Tuning an antibody against ribosomal protein uS9

The starting design was an antibody Fv lying across the strands and neighbouring loops of small ribosomal subunit protein uS9 from Helicobacter pylori. Nothing was measured here: all structures and outcomes were computed predictions.

Target: MRKIYATGKRKTAIAKVWLTPGKGGLSINEQSLNQWLGGHEAIKMKVMQPLLLTKQEQSVDIKAVVFGGGYSAQAEALRHGISKALNAYDIAFRAILKPKGLLTRDSRVVERKKYGKRKARRSPQFSKR

Starting design: VH: QVQLQESGPGLVKPSETLSLTCTVSGFSGTNNLIHWVRQAPGKGLEWLGVISSAGEKDYNTPFTSRLTISVDTSKNQFSLKLSSVTAADTAVYYCARQRGNTFVHWGQGTLVTVSS VL: EIVLTQSPDFQSVTPKEKVTITCRASQSVYGRLHWYQQKPDQSPKLLIKHAKTLQSGIPSRFSGSGSGTDFTLTINSLEAEDAATYYCQQYYDSPWTFGQGTKLEIK

Predicted structure:
Amino acid sequence: MRKIYATGKRKTAIAKVWLTPGKGGLSINEQSLNQWLGGHEAIKMKVMQPLLLTKQEQSVDIKAVVFGGGYSAQAEALRHGISKALNAYDIAFRAILKPKGLLTRDSRVVERKKYGKRKARRSPQFSKR
Amino acid sequence: QVQLQESGPGLVKPSETLSLTCTVSGFSGTNNLIHWVRQAPGKGLEWLGVISSAGEKDYNTPFTSRLTISVDTSKNQFSLKLSSVTAADTAVYYCARQRGNTFVHWGQGTLVTVSS
Amino acid sequence: EIVLTQSPDFQSVTPKEKVTITCRASQSVYGRLHWYQQKPDQSPKLLIKHAKTLQSGIPSRFSGSGSGTDFTLTINSLEAEDAATYYCQQYYDSPWTFGQGTKLEIK
């Protein structure tokens, strides 16, 4: 049975992620997701996003250890680490994860850089608008 | 039973470097998260930073220019160096092991005095 | 950084009394707050984790409550061995910070 290790990072937050085939187990710092959230429900979807996009939320088991940075940065580090683990687990998930910027450390930066075709540049006609 | 023991010189001169070691024994293997916390005499607790056994770390922001935390995994030893010390750095220094999100295991602490 | 302000700084108490110590955070830490006890010349000892959960091995006379910015540690019937300094600690944002401490002495 294949075990995938990946790290995710955001600012100074670090998430160490272990992924195996399974039935949707998710442990963060020896806690369930709901225990780890501690009532901060707005962050839940950040952590779950890569699993939901790839439809793997009940097909893999994940253990994670997260530390450093603040809680929001930790949630984003987890998202990044889980996305990288899913990409390594099945390369077909890359087509789902990469356009959302989930395979880079700061997904907002990736979306801006991918515009490179357009609009803005060495095409002189672009500036007539 | 996990045990942590701080060691190092008890006296350091101003402007020099404070150097401490935390030895972790009694074992959970090689996946430790070790925090450094200090307490000036008669004062409260101050978090300095965290390091993993893999050398990944985060520092309390005011200390980022002076503080280095490191690990020697072959000896299960975690080190702290604080440069350019002043009397304000006089404190009891603790290492503590993170489990989940808590500090259940603490060393006994070691007093470091900064004095001429 | 998140500042934790405890009240009172000091309290002289009689055994069997109920003692309440408060901790106020400068911004919401949700439920991400611990309480520690520290006796003279000893390391801190975890009492309450996640604002309300009693740590294993801690007497049931200790309890924690609160969320957001306002938290309370309660000792329902003080014992002589509870003379110590008590600290709240937030783990919501880096740097992790502690309150200034509340010292309890026995009359």

Numbering runs sequentially along each chain, and antibody residues are labelled heavy or light. Heavy L33, V50, S52 and E56 surrounded target F67, while heavy D58 hydrogen-bonded to target T12 and the G69 backbone. Light R32 and Y92 rested against target Y71.

1. Two light swaps, Y to K at position 92 and D to I at 93, were predicted to impair binding. Lysine kept the backbone hydrogen bond to target Y71 but lost the ring's packing against H40 and Y71. Isoleucine still touched target G70, while heavy D58 lost its hydrogen bonds. The starting design remained the reference, the best design so far.

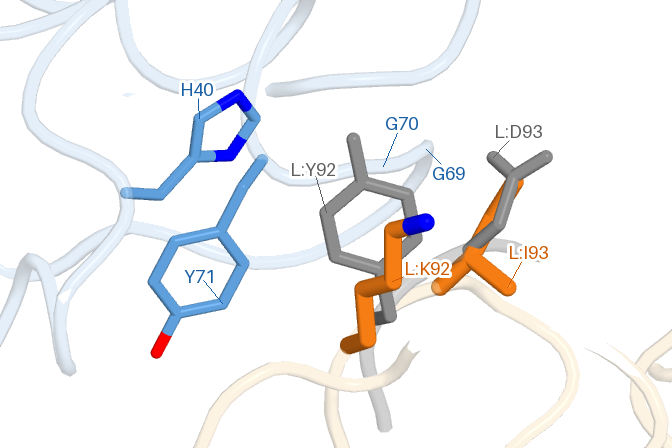
Light Y to K at 92 and D to I at 93 near target H40, G70 and Y71, with old side chains gray, new ones orange and target residues blue. Dashes in these pictures mark polar contacts in a single prediction; the text counts only contacts that most of the models share.

2. Swapping N to L at heavy position 101 and Y to V at light 30 was predicted to be severely damaging. Asparagine had hydrogen-bonded to target N29 and Q31, which leucine's side chain cannot do, and tyrosine had covered target H40. No reliable pose emerged, so the new contacts were unknown.

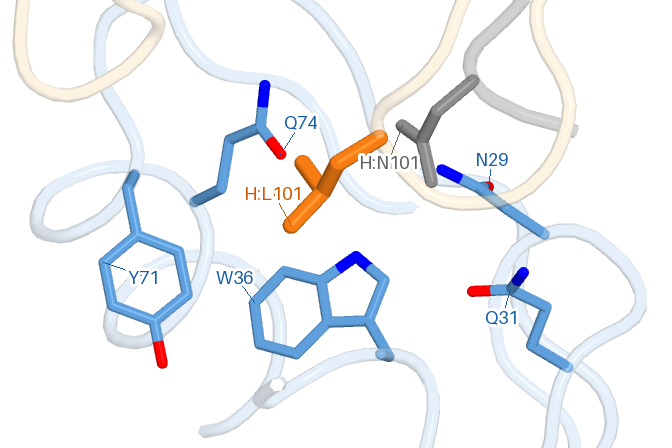
Heavy N to L at 101, with target N29, Q31 and W36.

3. Heavy S to D at position 52 and N to S at 101 were predicted to improve binding. Aspartate stayed against target F67 and took over the K16 salt bridge from heavy E56, which turned to target K9. Serine bonded to target N29 but no longer Q31. Pairing both lysines plausibly helped, and both swaps entered the reference.

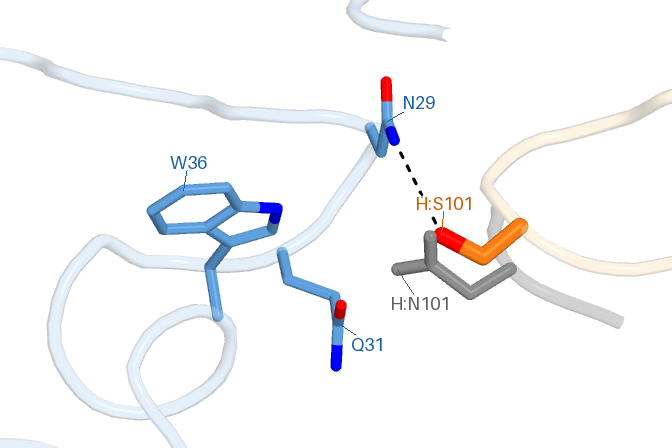
Heavy N to S at 101, with target N29, Q31 and W36.

4. Heavy G to S at position 100, heavy S to N at 101 and light R to V at 32 were predicted to impair binding. Serine reached target Q31 and asparagine added a bond to Y71. Valine touched target G38 and Y71 but lacked arginine's hydrogen bond to the W36 backbone. Losing this and the heavy E56 salt bridge may have outweighed the gains.

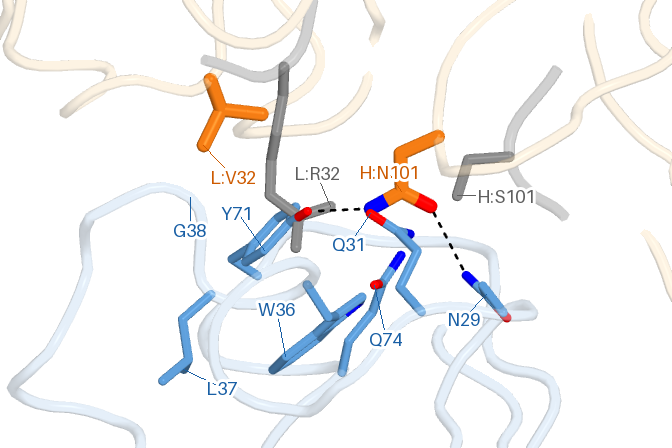
Light R to V at 32 and heavy S to N at 101, with target N29, W36 and Y71.

5. For heavy G to N at position 100, light R to S at 32 and light H to N at 50, the prediction was greatly impaired binding. Heavy N100 gained a hydrogen bond to target E30. However, the shorter light side chains lost their bonds to target W36 and Q31, apparently lacking the reach.

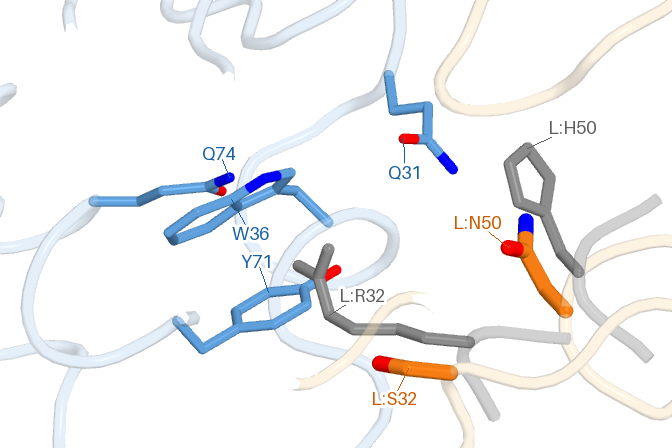
Light R to S at 32 and H to N at 50, with target Q31, W36 and Y71.

6. Three heavy swaps, K to M at position 57, D to Q at 58 and R to Y at 99, were predicted to be very damaging. Glutamine kept the bond to target T12 but released G68 and G69, and neutral tyrosine gave up the salt bridge with target E30. Either loss could have mattered. Methionine found no lasting contact.

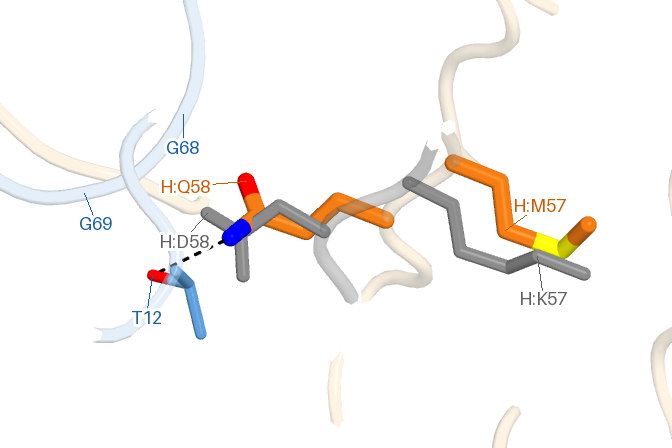
Heavy D to Q at 58 and K to M at 57, with target T12, G68 and G69.

7. Heavy L to I at position 33, E to D at 56 and T to S at 102, with light R to S at 32, were predicted to impair binding. The antibody shifted, with heavy I33 reaching target V65 and heavy D56 pairing with K16 instead of K9. Heavy S102 stayed unengaged. Hydrogen bonds to target W36, N29 and Q31 disappeared, a likely cost.

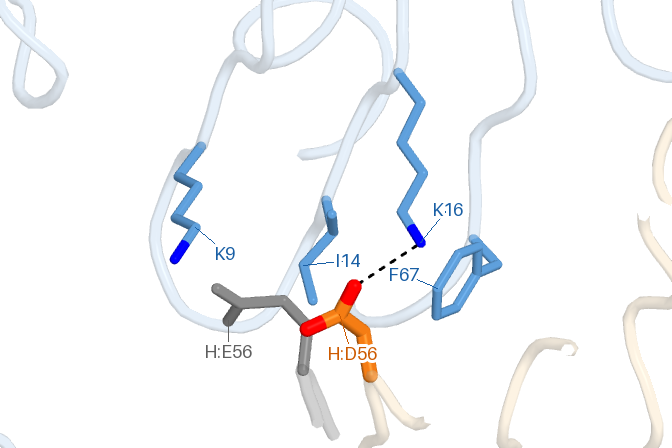
Heavy E to D at 56, with target K9, I14, K16 and F67.

8. Heavy E to D at position 56, with light R to H at 32 and D to N at 93, was predicted to be advantageous. Histidine stayed against target Y71 and bonded to the L37 backbone in place of W36. Light G31 and Y91 engaged target G38 and Y71 respectively, suggesting a closer fit. Aspartate still paired with target K9, and asparagine touched G70. This became the reference.

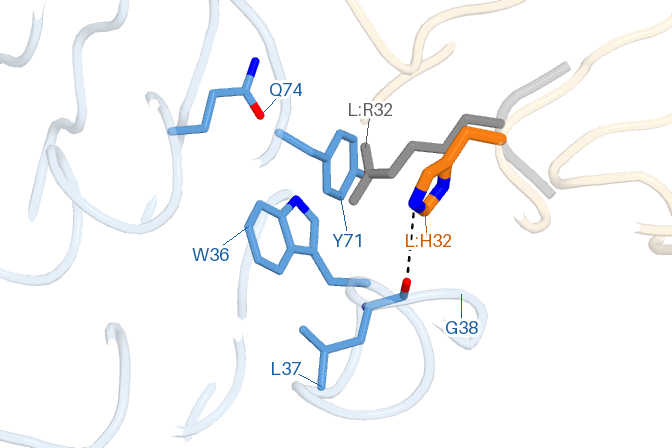
Light R to H at 32, with target W36, L37, G38 and Y71.

9. Heavy D to T at position 58 and G to R at 100, plus light H to Y at 50 and S to N at 94, were predicted to be tolerated. Arginine's new hydrogen bonds with target E30 perhaps offset those lost by threonine and tyrosine. Asparagine preserved the backbone bond to target G69. With no clear gain, the reference stood.

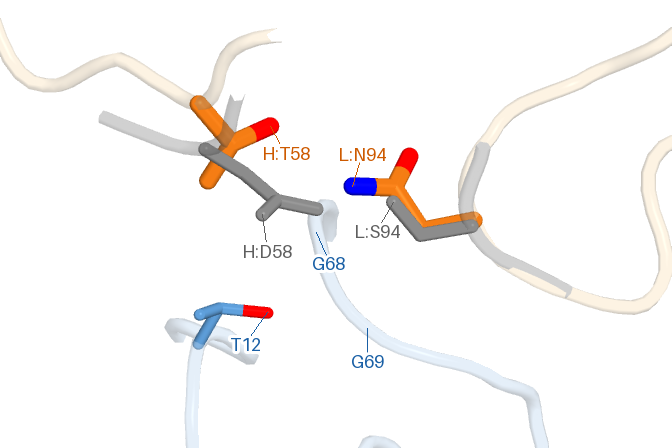
Heavy D to T at 58 and light S to N at 94, with target T12, G68 and G69.

10. Heavy D to M at position 52, heavy S to F at 101 and light Y to T at 30 were predicted to impair binding sharply. The larger hydrophobic side chains found extra contacts in a shifted pose. But methionine could not form a salt bridge with target K16, and threonine left target G39 and H40, losses the added packing apparently failed to repay.

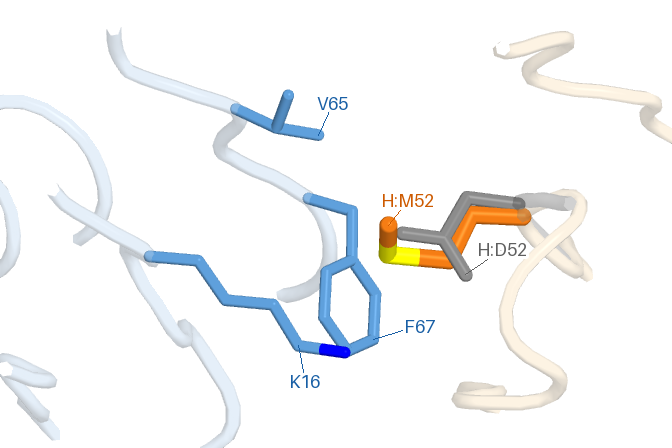
Heavy D to M at 52 near target K16, V65 and F67, with the old binder overlaid on the new pose.

11. Reverting light H to R at position 32 and N to D at 93 was predicted to be damaging. Arginine returned to the target W36 backbone, while light Y91 left target Y71 and light S94 lost its backbone bond to G69. Because heavy D56 remained, this suggested that the light pair had contributed to round 8's gain.

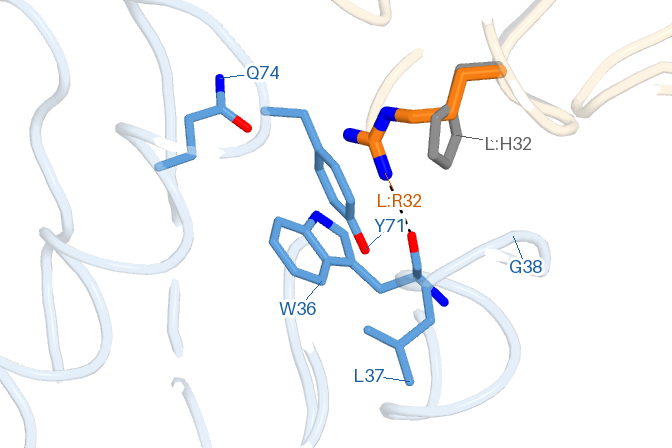
Light H to R at 32, with target W36, L37 and Y71.

12. Heavy L to I at position 33 and Q to M at 98 left predicted binding essentially unchanged. Isoleucine met target F67 as leucine had, and methionine settled against the same ring, which glutamine had only grazed. The extra contact brought no evident benefit, and neither swap was kept.

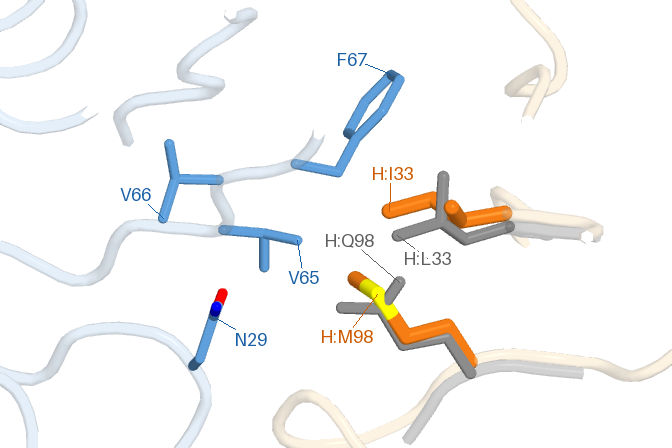
Heavy Q to M at 98 and L to I at 33, with target V65, V66 and F67.

13. Heavy T to D at position 30 and K to T at 57 were predicted to be neutral. Heavy position 30 stayed out of contact. The new threonine hydrogen-bonded to target S123, but packing against E30, G39 and Q31 faded elsewhere, possibly cancelling the gain. The reference stayed.

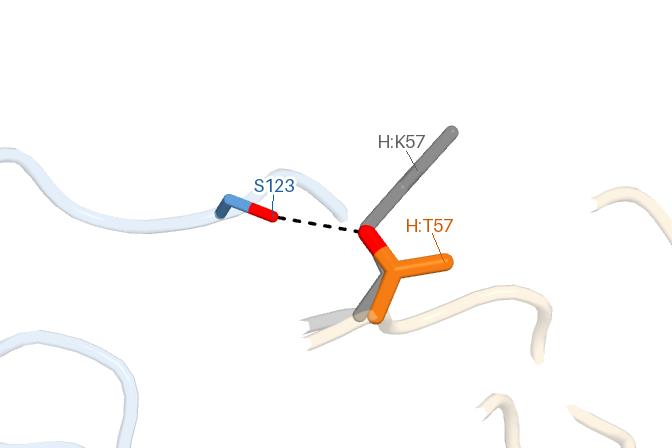
Heavy K to T at 57, with target S123.

14. Heavy N to L at position 31, L to I at 33 and K to T at 57, with light G to K at 31, were predicted to improve binding slightly. Leucine found hydrophobic target V65, isoleucine kept F67, and threonine only brushed T12. Lysine leaned on target G38 without glycine's backbone bond. Heavy D56 added a salt bridge to target K16, and heavy Q98 bonded to the V66 backbone. No single swap could be credited, and all four joined the reference.

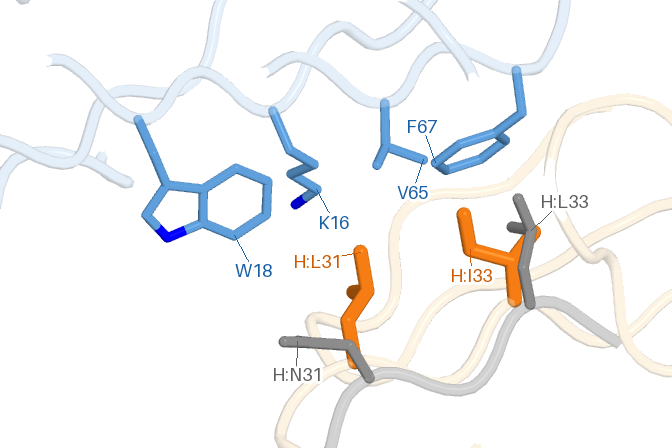
Heavy L to I at 33 and N to L at 31, with target K16, V65 and F67.

15. Heavy L to I at position 31, with light K to Y at 31, H to F at 32 and N to D at 93, was predicted to be highly damaging. Isoleucine touched target K16 instead of V65. Tyrosine and aspartate gained hydrogen bonds, and phenylalanine packed widely but lost histidine's bond to the target L37 backbone. These contacts did not readily explain so large a drop.

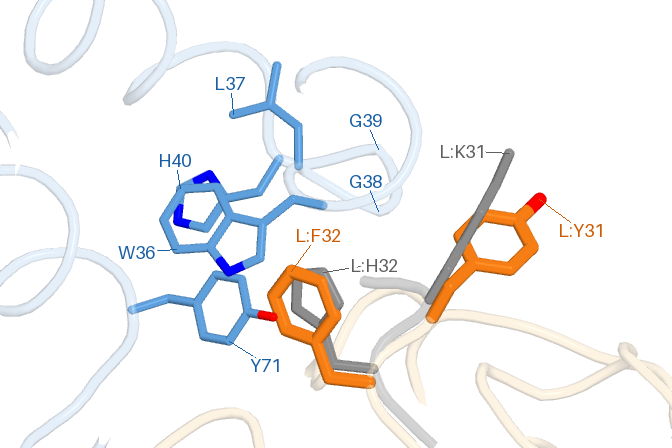
Light H to F at 32 and K to Y at 31, with target L37, G38, H40 and Y71.

16. On their own, light K to Y at position 31, H to F at 32 and N to D at 93 were predicted to impair binding severely. The pose moved, the bond to target L37 vanished, and heavy D56 and D58 released target K9 and T12 respectively. The light trio was thus enough for a large predicted loss.

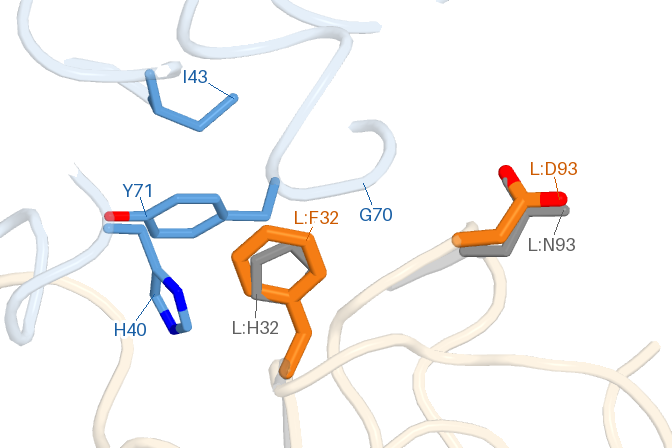
Light H to F at 32 and N to D at 93 near target H40, G70 and Y71, with the old binder overlaid on the new pose.

The best design came from round 14 and carried the swaps of rounds 3, 8 and 14. It was predicted to bind far better than the start, with a confidently modelled interface.

Final design: VH: QVQLQESGPGLVKPSETLSLTCTVSGFSGTLNIIHWVRQAPGKGLEWLGVIDSAGDTDYNTPFTSRLTISVDTSKNQFSLKLSSVTAADTAVYYCARQRGSTFVHWGQGTLVTVSS VL: EIVLTQSPDFQSVTPKEKVTITCRASQSVYKHLHWYQQKPDQSPKLLIKHAKTLQSGIPSRFSGSGSGTDFTLTINSLEAEDAATYYCQQYYNSPWTFGQGTKLEIK

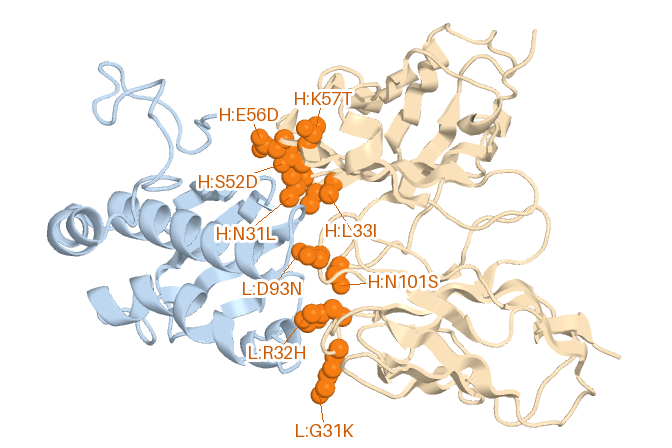
The final complex, with the target pale blue, the binder pale orange and side chains changed from the start as orange spheres.

On the heavy chain, the predictions favored hydrophobic side chains at 31, 33 and 50 over target V65 and F67, and aspartates at 52 and 56 facing target K16 and K9. Heavy D58 and R99 supplied polar links to target T12, G69 and E30, although threonine at heavy 58 was tolerated in one combination.

On the light chain, they favored tyrosines at 30, 91 and 92 around target H40 and Y71, and histidine at 32, which both packed and bonded to the target backbone, together with asparagine at 93. Combinations to avoid put small or purely hydrophobic residues at light 32, removed the rings at light 30 or 92, or placed bulky hydrophobes at heavy 101. Since swaps always came in groups, each of these preferences remained an inference.